Side-chain swaps in a minibinder against an Enterococcus UbiC transcription regulator-associated domain

The surface covered by the binder was made up of several β-strands, short stretches of helix and the adjoining loops, and it presented a mixture of hydrophobic and charged side chains. It belonged to a UbiC transcription regulator-associated domain-containing protein from Enterococcus, of which the sequence shown may be a single domain. All structures and binding effects described here were predicted by computation, and none was measured.

Target sequence: MINKKVRVYQTPLERANTSYDTEVHKEIIHQEKNFYNVLFDNIQVGKVIERRFLIKKDDCPIAFIKSFIPCIHSNIKSNECVNLEKEVDDLLQVKIVKKEFSLTWPTNEEAEILHIIGDGQIIVEKQYLLNRENKIIRYEEESSSPEIFIFEE

Starting sequence of the 65-residue binder: MREVFKLLKRAFRLIQRGRVPNFRLIIIYDPDTDLVFVRVDLDGEIEQEWMSPEEFEKNYRLRYR

In silico complex, binder last:
């Protein structure tokens, strides 16, 4: 019964899609910048697609997710905005996930979208998705109030 | 319970009570060894451990409320 154990690789977007309303909030095509070349392991990646998702439970925003995909990896034409990340991950056989969590201050946009009041902080989950050659194919970042998380026993 | 997960749970409790600790969690899967590395840094207290993916899944039960 145990399938390949890729659950350690569950991205925020995969987690959200199982039980919550996920909507594409915005798509941005970024021109080439050194910042993205560094983010993707110091290679020339060219243009980068950023997709932003708002995750809601009972019409309440709970998380804001940003997905970054170098355009060279998104050769698949798709009008299904929610599926692009899965299609890229499947096509390029992404199997490795590196995660980093930290506590930080929200941007003004994040605070508005997530209804962060006053000087509340957020947890930022950074997700690096790697192929079999340990190259970073996609980067995903989730911002959320710490109060929405629980550890199940 | 593994010490790294005890520290992680303590970090979340502090943050959820409105404290602002220095907190960083790193999780890395190494496909060559099929092991997961977990490191928690909470205000300079560090726990880290390599474990099987199955053991990681058993302990890492974080979800949305």
């Amino acid at each position: 019964m145990i399938n390949k154990k890729v659950r350690v690789y569950q991205t925020p977007l995969e987690r959200a899609n199982t039980s919550y309303d996920t909507e594409v909030h915005k798509e941005i095509i970024h021109q080439e910048k050194n910042f993205y070349n560094v983010l993707f392991d110091n290679i020339q990646v060219g243009k980068v697609i950023e997709r932003r998702f708002l995750i809601k439970k009972d019409d309440c925003p709970i998380a804001f997710i940003k997905s970054f995909i170098p355009c060279i990896h998104s050769n698949i034409k798709s009008n299904e905005c929610v599926n692009l990340e899965k299609e890229v991950d499947d096509l390029l056989q992404v199997k490795i996930v590196k995660k980093e969590f930290s506590l930080t201050w929200p941007t003004n946009e994040e605070a508005e979208i997530l209804h962060i009041i006053g000087d509340g902080q957020i947890i930022v989950e950074k997700q690096y998705l790697l192929n079999r050659e340990n190259k970073i194919i996609r980067y995903e970042e989730e911002s959320s109030s710490p109060e929405i998380f629980i550890f199940e026993e | 319970m593994r010490e790294v997960f005890k520290l992680l749970k303590r970090a979340f409790r502090l943050i959820q009570r409105g404290r602002v600790p220095n907190f960083r969690l790193i999780i890395i899967y190494d496909p060559d060894t099929d092991l997961v590395f977990v490191r928690v840094d909470l205000d300079g207290e560090i726990e880290q451990e390599w474990m099987s993916p199955e053991e990681f899944e058993k302990n890492y039960r974080l979800r949305y409320r």

Each trial made one or more swaps in the best design so far and was compared with it.

The first trial was Val20Thr + Leu62Tyr. Binder Val20, in a loop, touched target Gln121, while Leu62, in the fourth strand, lay against target Phe101, Phe149 and Phe151. Binding was predicted to hold, and neither swap was kept. Thr20 still met target Gln121, and Tyr62 gave up target Phe101 for a hydrogen bond to target Glu125, perhaps an even exchange.

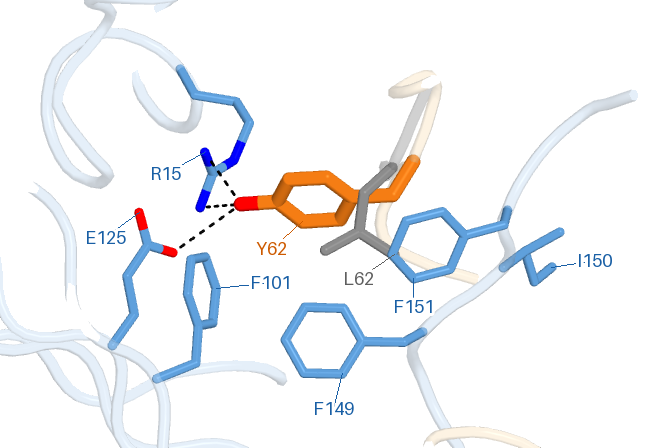
Leu62Tyr near target Phe101, Glu125, Phe149 and Phe151, with the old side chain in gray, the new in orange and target residues in blue. In every panel, a dashed line is a polar contact in that particular model; the text goes by what most predictions agree on, which may be fewer bonds.

Trial 2 was Gln16Lys + Arg61Lys. Gln16, in the binder's first helix, hydrogen-bonded to the backbone of target Pro146 and Phe149, and loop residue Arg61 held target Glu152 by a backbone hydrogen bond and a salt bridge. The pair probably left the binder binding more tightly, and both swaps were carried forward. Lys16 kept only the bond to target Phe149. Lys61 retained the backbone bond, lost the salt bridge and reached target Phe151. These contacts did not readily explain the gain, and neither swap could be credited alone.

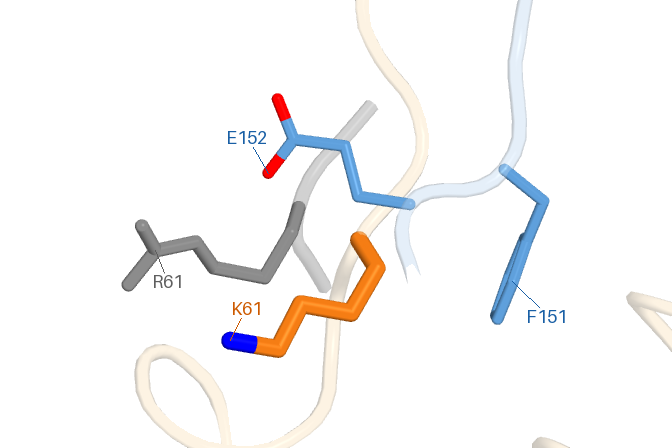
Arg61Lys beside target Phe151 and Glu152.

Trial 3, Tyr64Arg, replaced a fourth-strand residue that hydrogen-bonded to target Arg15 and Glu142 and rested on target Tyr20, Ile148 and Phe149. The variant's predicted affinity came out ahead, and it became the best design so far. Arg64 still lay along target Ile148 and Phe149 but formed salt bridges with both Glu125 and Glu142 of the target. Pairing with two carboxylates presumably outweighed the repulsion from nearby target Arg15.

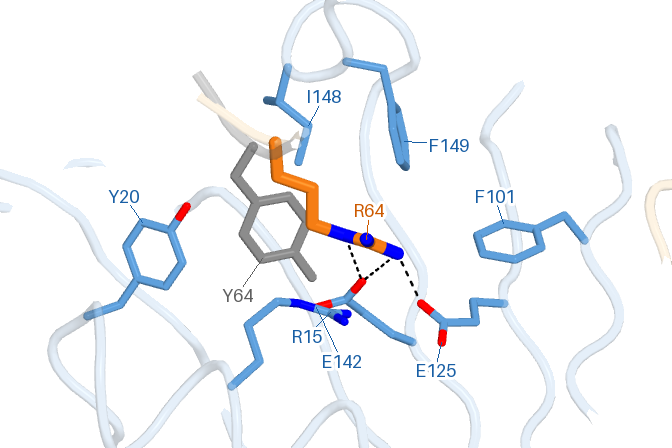
Tyr64Arg among target Arg15, Glu125, Glu142, Ile148 and Phe149.

In trial 4, Arg24Lys altered a first-strand residue that formed a salt bridge with target Glu100. The swap was predicted to be affinity-neutral and was not adopted. Lys24 lost the bridge and only grazed target Phe101, suggesting that this ion pair contributed little.

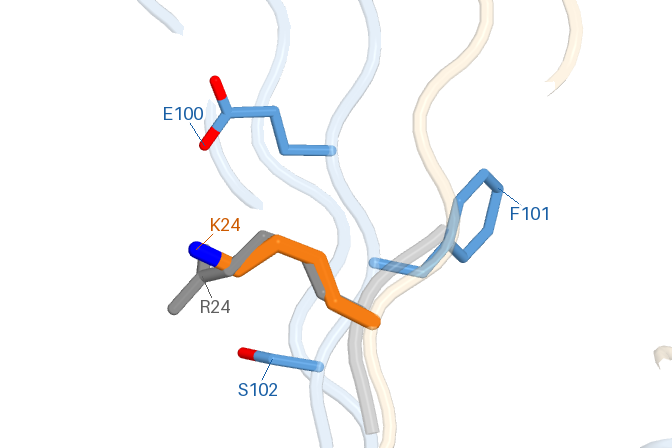
Arg24Lys near target Glu100, Phe101 and Ser102.

Trial 5 was Asp34Gln, at a second-strand position with no consistent contact with the target. The Gln34 form was expected to grip just as tightly, and Asp34 stayed. Glutamine found no lasting partner either, which probably explained why the lost charge did not matter.

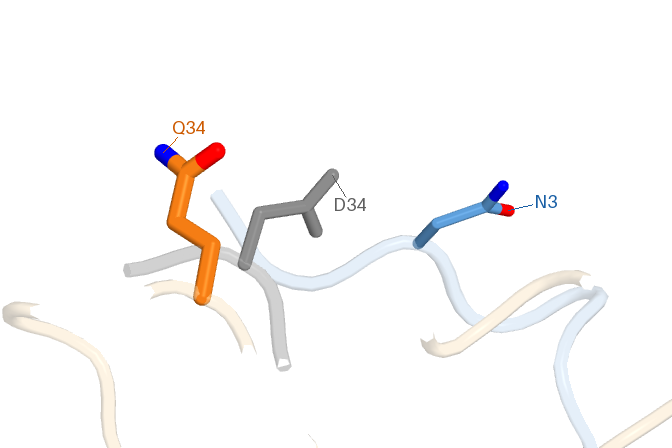
Asp34Gln with target Asn3.

Trial 6, Val20Trp, returned to the loop residue touching target Gln121. In the prediction, the binder performed like the best design so far, and valine remained. The indole reached target Leu103, Gly120 and Pro146 as well as Gln121, while binder Phe23 lost contact with target Ser102. The wider footprint apparently brought no net benefit.

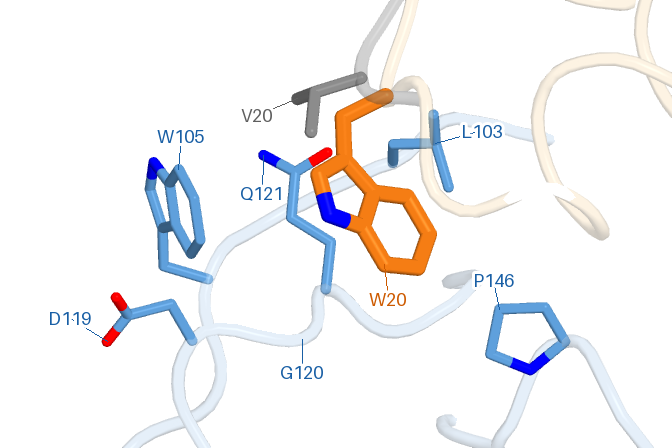
Val20Trp beside target Leu103, Gly120, Gln121 and Pro146.

Trial 7 was Leu25Ile. Leu25, in the binder's first strand, both packed against target Phe101 and paired with its backbone. Predicted binding worsened, so leucine was retained. Ile25 made the same contacts, leaving the loss unexplained, although a side chain branched at the β-carbon may have fitted the aromatic ring less well.

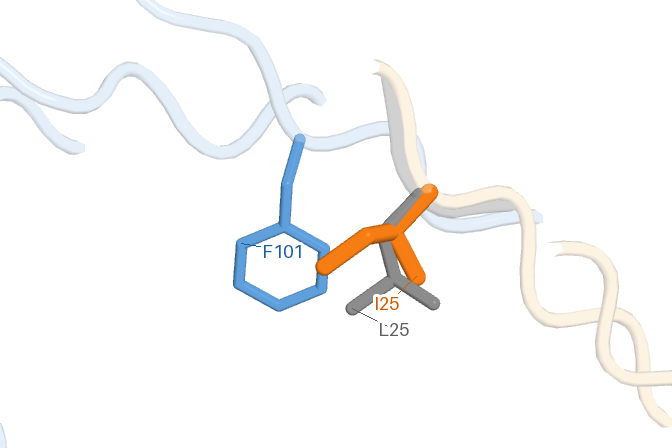
Leu25Ile against target Phe101.

Trial 8 combined Ile28Val + Glu57Asp. First-strand Ile28 rested on target Lys98, and Glu57, in the second helix, touched target Val6 and held target Arg7 through a salt bridge and a hydrogen bond to its backbone. These swaps probably left the binder binding just as tightly, and were set aside. Val28 kept its contact, whereas the shorter Asp57 made only a hydrogen bond from its own backbone to target Arg7. This salt bridge, too, seemed dispensable.

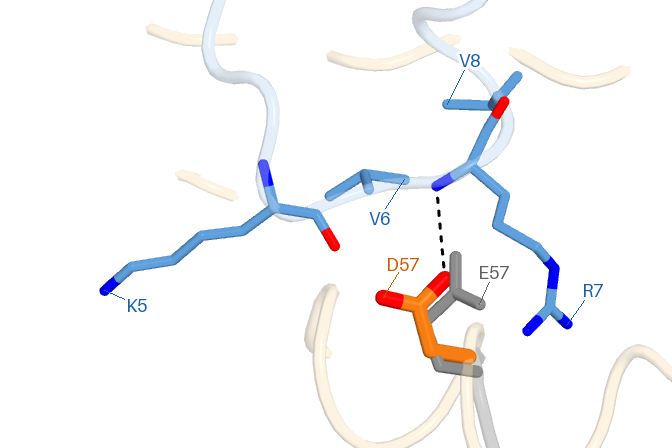
Glu57Asp near target Val6, Arg7 and Val8.

Trial 9, Val20Tyr, placed another aromatic ring where valine met target Gln121. Its computed affinity came out even with the best design so far, which stood. Tyr20 of the binder added contacts with target Leu103, Trp105 and Gly120. As with tryptophan, more contact brought no advantage, perhaps because this loop lay at the rim of the interface.

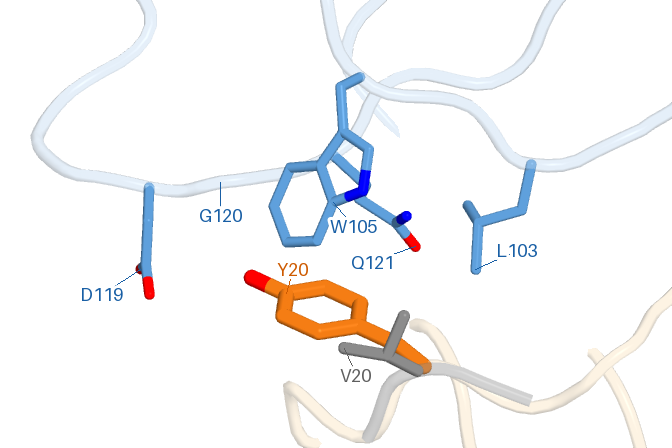
Val20Tyr beside target Leu103, Trp105, Gly120 and Gln121.

In trial 10, Tyr60Leu changed a loop residue whose backbone hydrogen-bonded to target Arg7. The model made this an affinity-reducing swap, and it was discarded. Leu60 lost that bond and touched target Val6, with which binder Leu62 now paired its backbone, while binder Pro31 left target Lys95. Since leucine has the same backbone groups, the ring may have mattered indirectly, by positioning the loop.

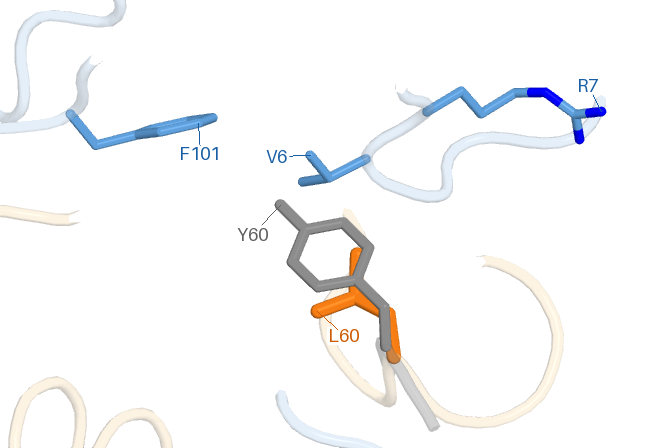
Tyr60Leu near target Val6, Arg7 and Phe101.

Trial 11 was Arg24His, again at the residue bridging to target Glu100. The His24 form was predicted to grip the target just as tightly and was not taken up. Histidine touched target Glu100 without a salt bridge, supporting the inference that the ion pair was not needed.

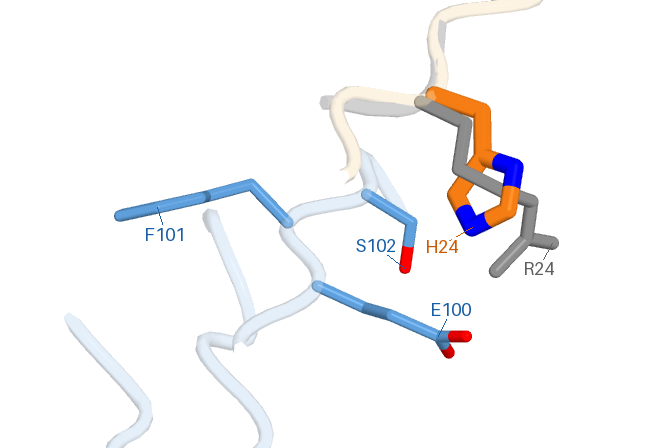
Arg24His near target Glu100, Phe101 and Ser102.

Trial 12 joined two loop swaps, Arg19Glu + Lys61Ile. Arg19 only brushed target Leu103, and Lys61 touched target Glu152 and paired with its backbone. The modelled binder underperformed the best design so far, and both swaps were dropped. Glu19 remained marginal, and Ile61 kept the backbone bond while touching target Phe151 and Glu152. The contacts showed no clear cause, but removing two positive charges and adding a negative one may have weakened attraction to the target's acidic residues.

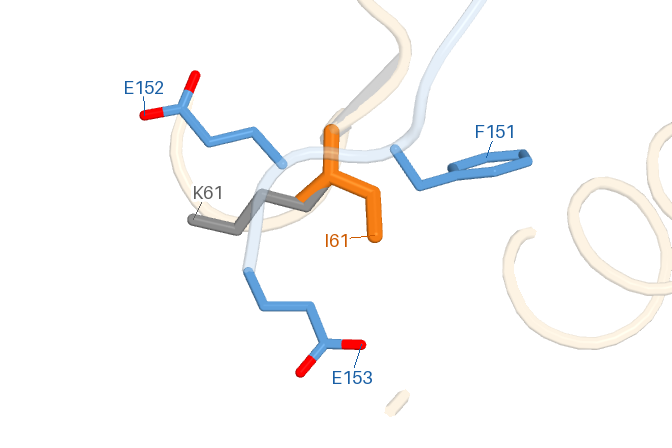
Lys61Ile beside target Phe151, Glu152 and Glu153.

Trial 13 was Glu57Trp + Leu62Phe. Glu57 engaged target Val6 and Arg7, and Leu62 packed against target Phe149 and Phe151. Predicted binding worsened greatly, and neither swap was retained. Trp57 traded its predecessor's partners for target Val8, Phe62 added target Phe101, and binder Phe12 lost target Ile123. Two larger side chains may have disturbed the fit. The earlier tolerance of Tyr62 cast more suspicion on Trp57, though neither swap was tested alone.

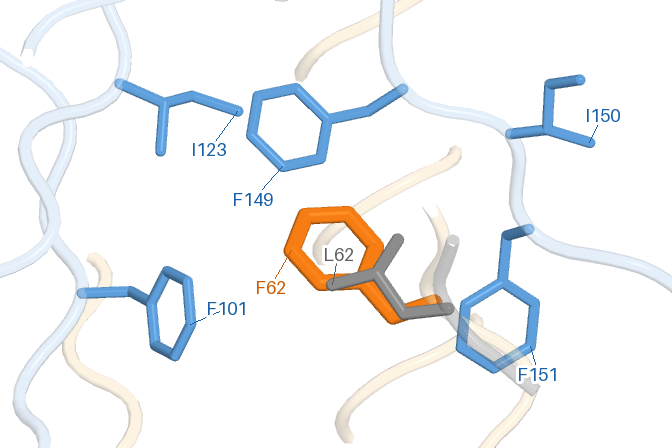
Leu62Phe among target Phe101, Phe149 and Phe151.

Trial 14, Ile28Leu, concerned the strand residue resting on target Lys98. It probably left the binder binding just as tightly, and isoleucine stayed. Leu28 kept the contact, although binder Pro31 and Asp32 lost their links to target Lys95 and Arg132, respectively. Together with the valine variant, this suggested that several aliphatic shapes could serve here.

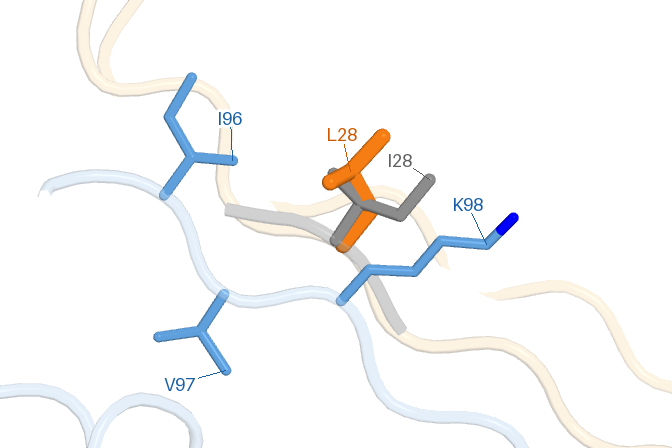
Ile28Leu beside target Ile96, Val97 and Lys98.

Trial 15 paired Arg24Lys + Pro31Ala. Arg24 bridged to target Glu100, and Pro31, in the loop after the first strand, touched target Lys95 and Ile96. The predicted affinity came out ahead, and both swaps entered the best design so far. Lys24 again lost the bridge, while Ala31 formed a backbone hydrogen bond with target Lys95. Because Arg24Lys alone had been neutral, Pro31Ala was the likelier source of the gain. Unlike proline, alanine has an amide hydrogen to donate, which may have let the strand pairing extend.

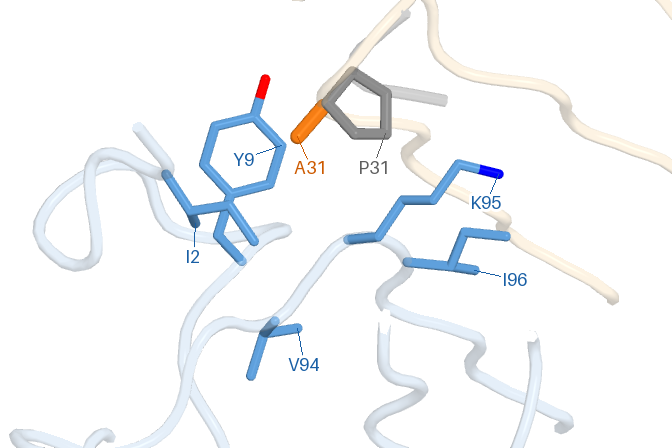
Pro31Ala near target Val94, Lys95 and Ile96.

Trial 16 was Phe12Pro + Phe56Leu. Phe12, in the first helix, lay against target Ile123, Phe149 and Phe151, and Phe56, in the second, touched target Val8. The pair was computed to be strongly affinity-reducing and was rejected. Leu56 kept its contact, but Pro12 reached only target Phe149, and binder Lys16 lost its hydrogen bond to that residue. Proline plausibly both uncovered the hydrophobic patch and distorted the helix, although Leu56 may have contributed.

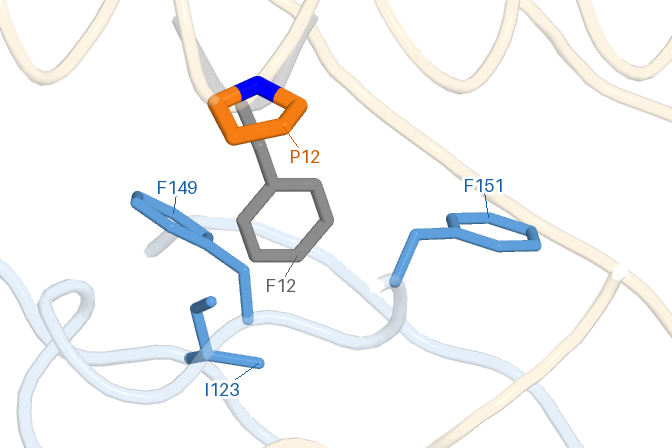
Phe12Pro beside target Ile123, Phe149 and Phe151.

Trial 17 was Phe23Ala + Leu62Asp. First-strand Phe23 covered target Phe101 and Ser102, and Leu62 lay on target Phe149 and Phe151. This form was predicted to grip far less tightly, so neither swap was kept. Ala23 scarcely reached target Phe101, and Asp62 left both its aromatic partners for a salt bridge with target Arg15. The new ion pair apparently could not replace the hydrophobic packing lost at the two positions.

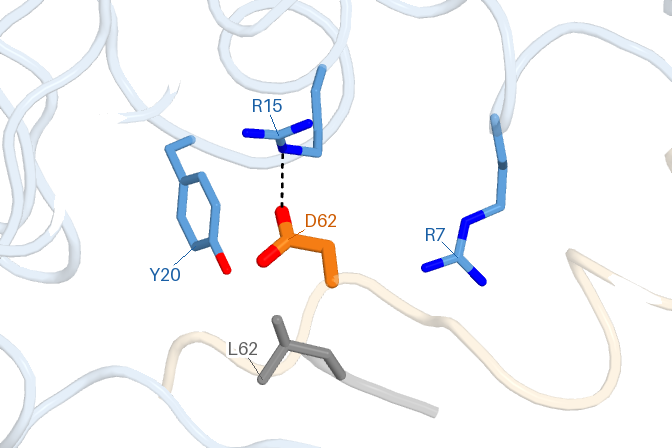
Leu62Asp near target Arg7, Arg15 and Tyr20, with the old binder laid onto the new pose.

Trial 18 was Arg63Lys + Arg64Tyr, both in the fourth strand. Arg63 paired with the backbone of target Ile150, bridged to target Glu152 and lay close to target Arg7, while Arg64 bridged to target Glu125 and Glu142. The binder was predicted to underperform the best design so far, and both arginines stayed. Lys63 preserved the backbone bond and salt bridge, but Tyr64 exchanged two salt bridges for hydrogen bonds to target Arg15 and Glu142. This mirrored trial 3 and made position 64 the probable cause.

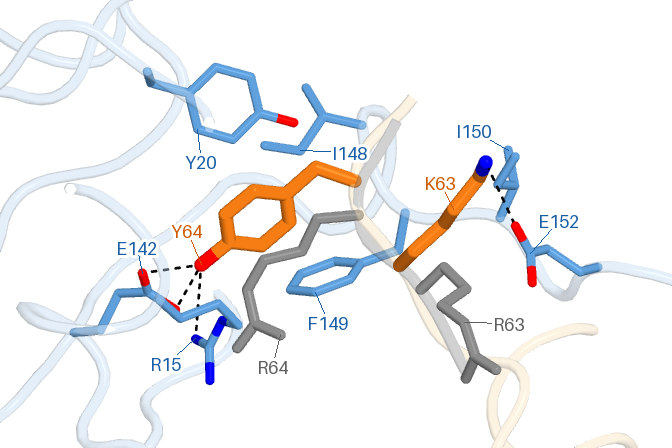
Arg63Lys + Arg64Tyr among target Arg15, Glu142, Ile150 and Glu152.

The best design overall came from trial 15 and carried Gln16Lys + Arg24Lys + Pro31Ala + Arg61Lys + Tyr64Arg. It was predicted to bind far better than the starting design, with a confidently modelled interface.

Final sequence: MREVFKLLKRAFRLIKRGRVPNFKLIIIYDADTDLVFVRVDLDGEIEQEWMSPEEFEKNYKLRRR

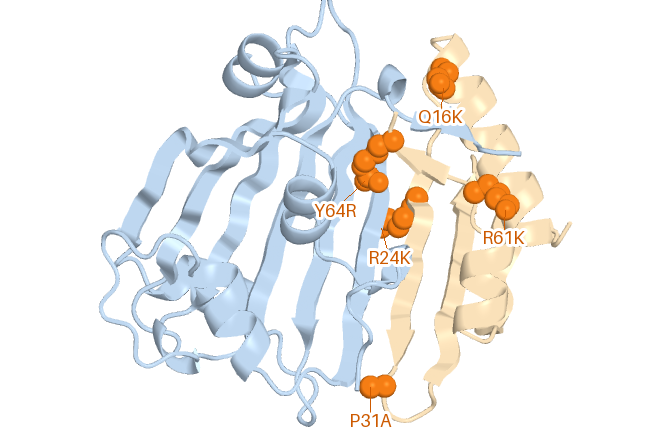
The final complex, with the target in pale blue, the binder in pale orange and side chains that differ from the start as orange spheres.

Taken together, the predictions favored a binder that paired backbones with two stretches of the target, Lys95 to Phe101 and Ile148 to Glu152, and covered the hydrophobic side chains of target Phe101, Ile123, Phe149 and Phe151. On the binder, this meant leucine rather than isoleucine at 25 and, on evidence from paired swaps, large hydrophobic residues at 12, 23 and 62. The predictions also favored arginine at 64 to meet target Glu125 and Glu142, tyrosine over leucine at 60, and probably a residue with a free backbone amide at 31. Lysines at 16 and 61 were favored as a pair. Binder positions 20, 24, 28 and 34 tolerated the alternatives tried, and neither extra bulk at 20 nor a salt bridge at 24 brought a predicted benefit. The combinations to avoid were those that put proline in the first helix, stripped hydrophobic cover from the target's phenylalanines, enlarged positions 57 and 62 together, or removed the positive charges at 19 and 61.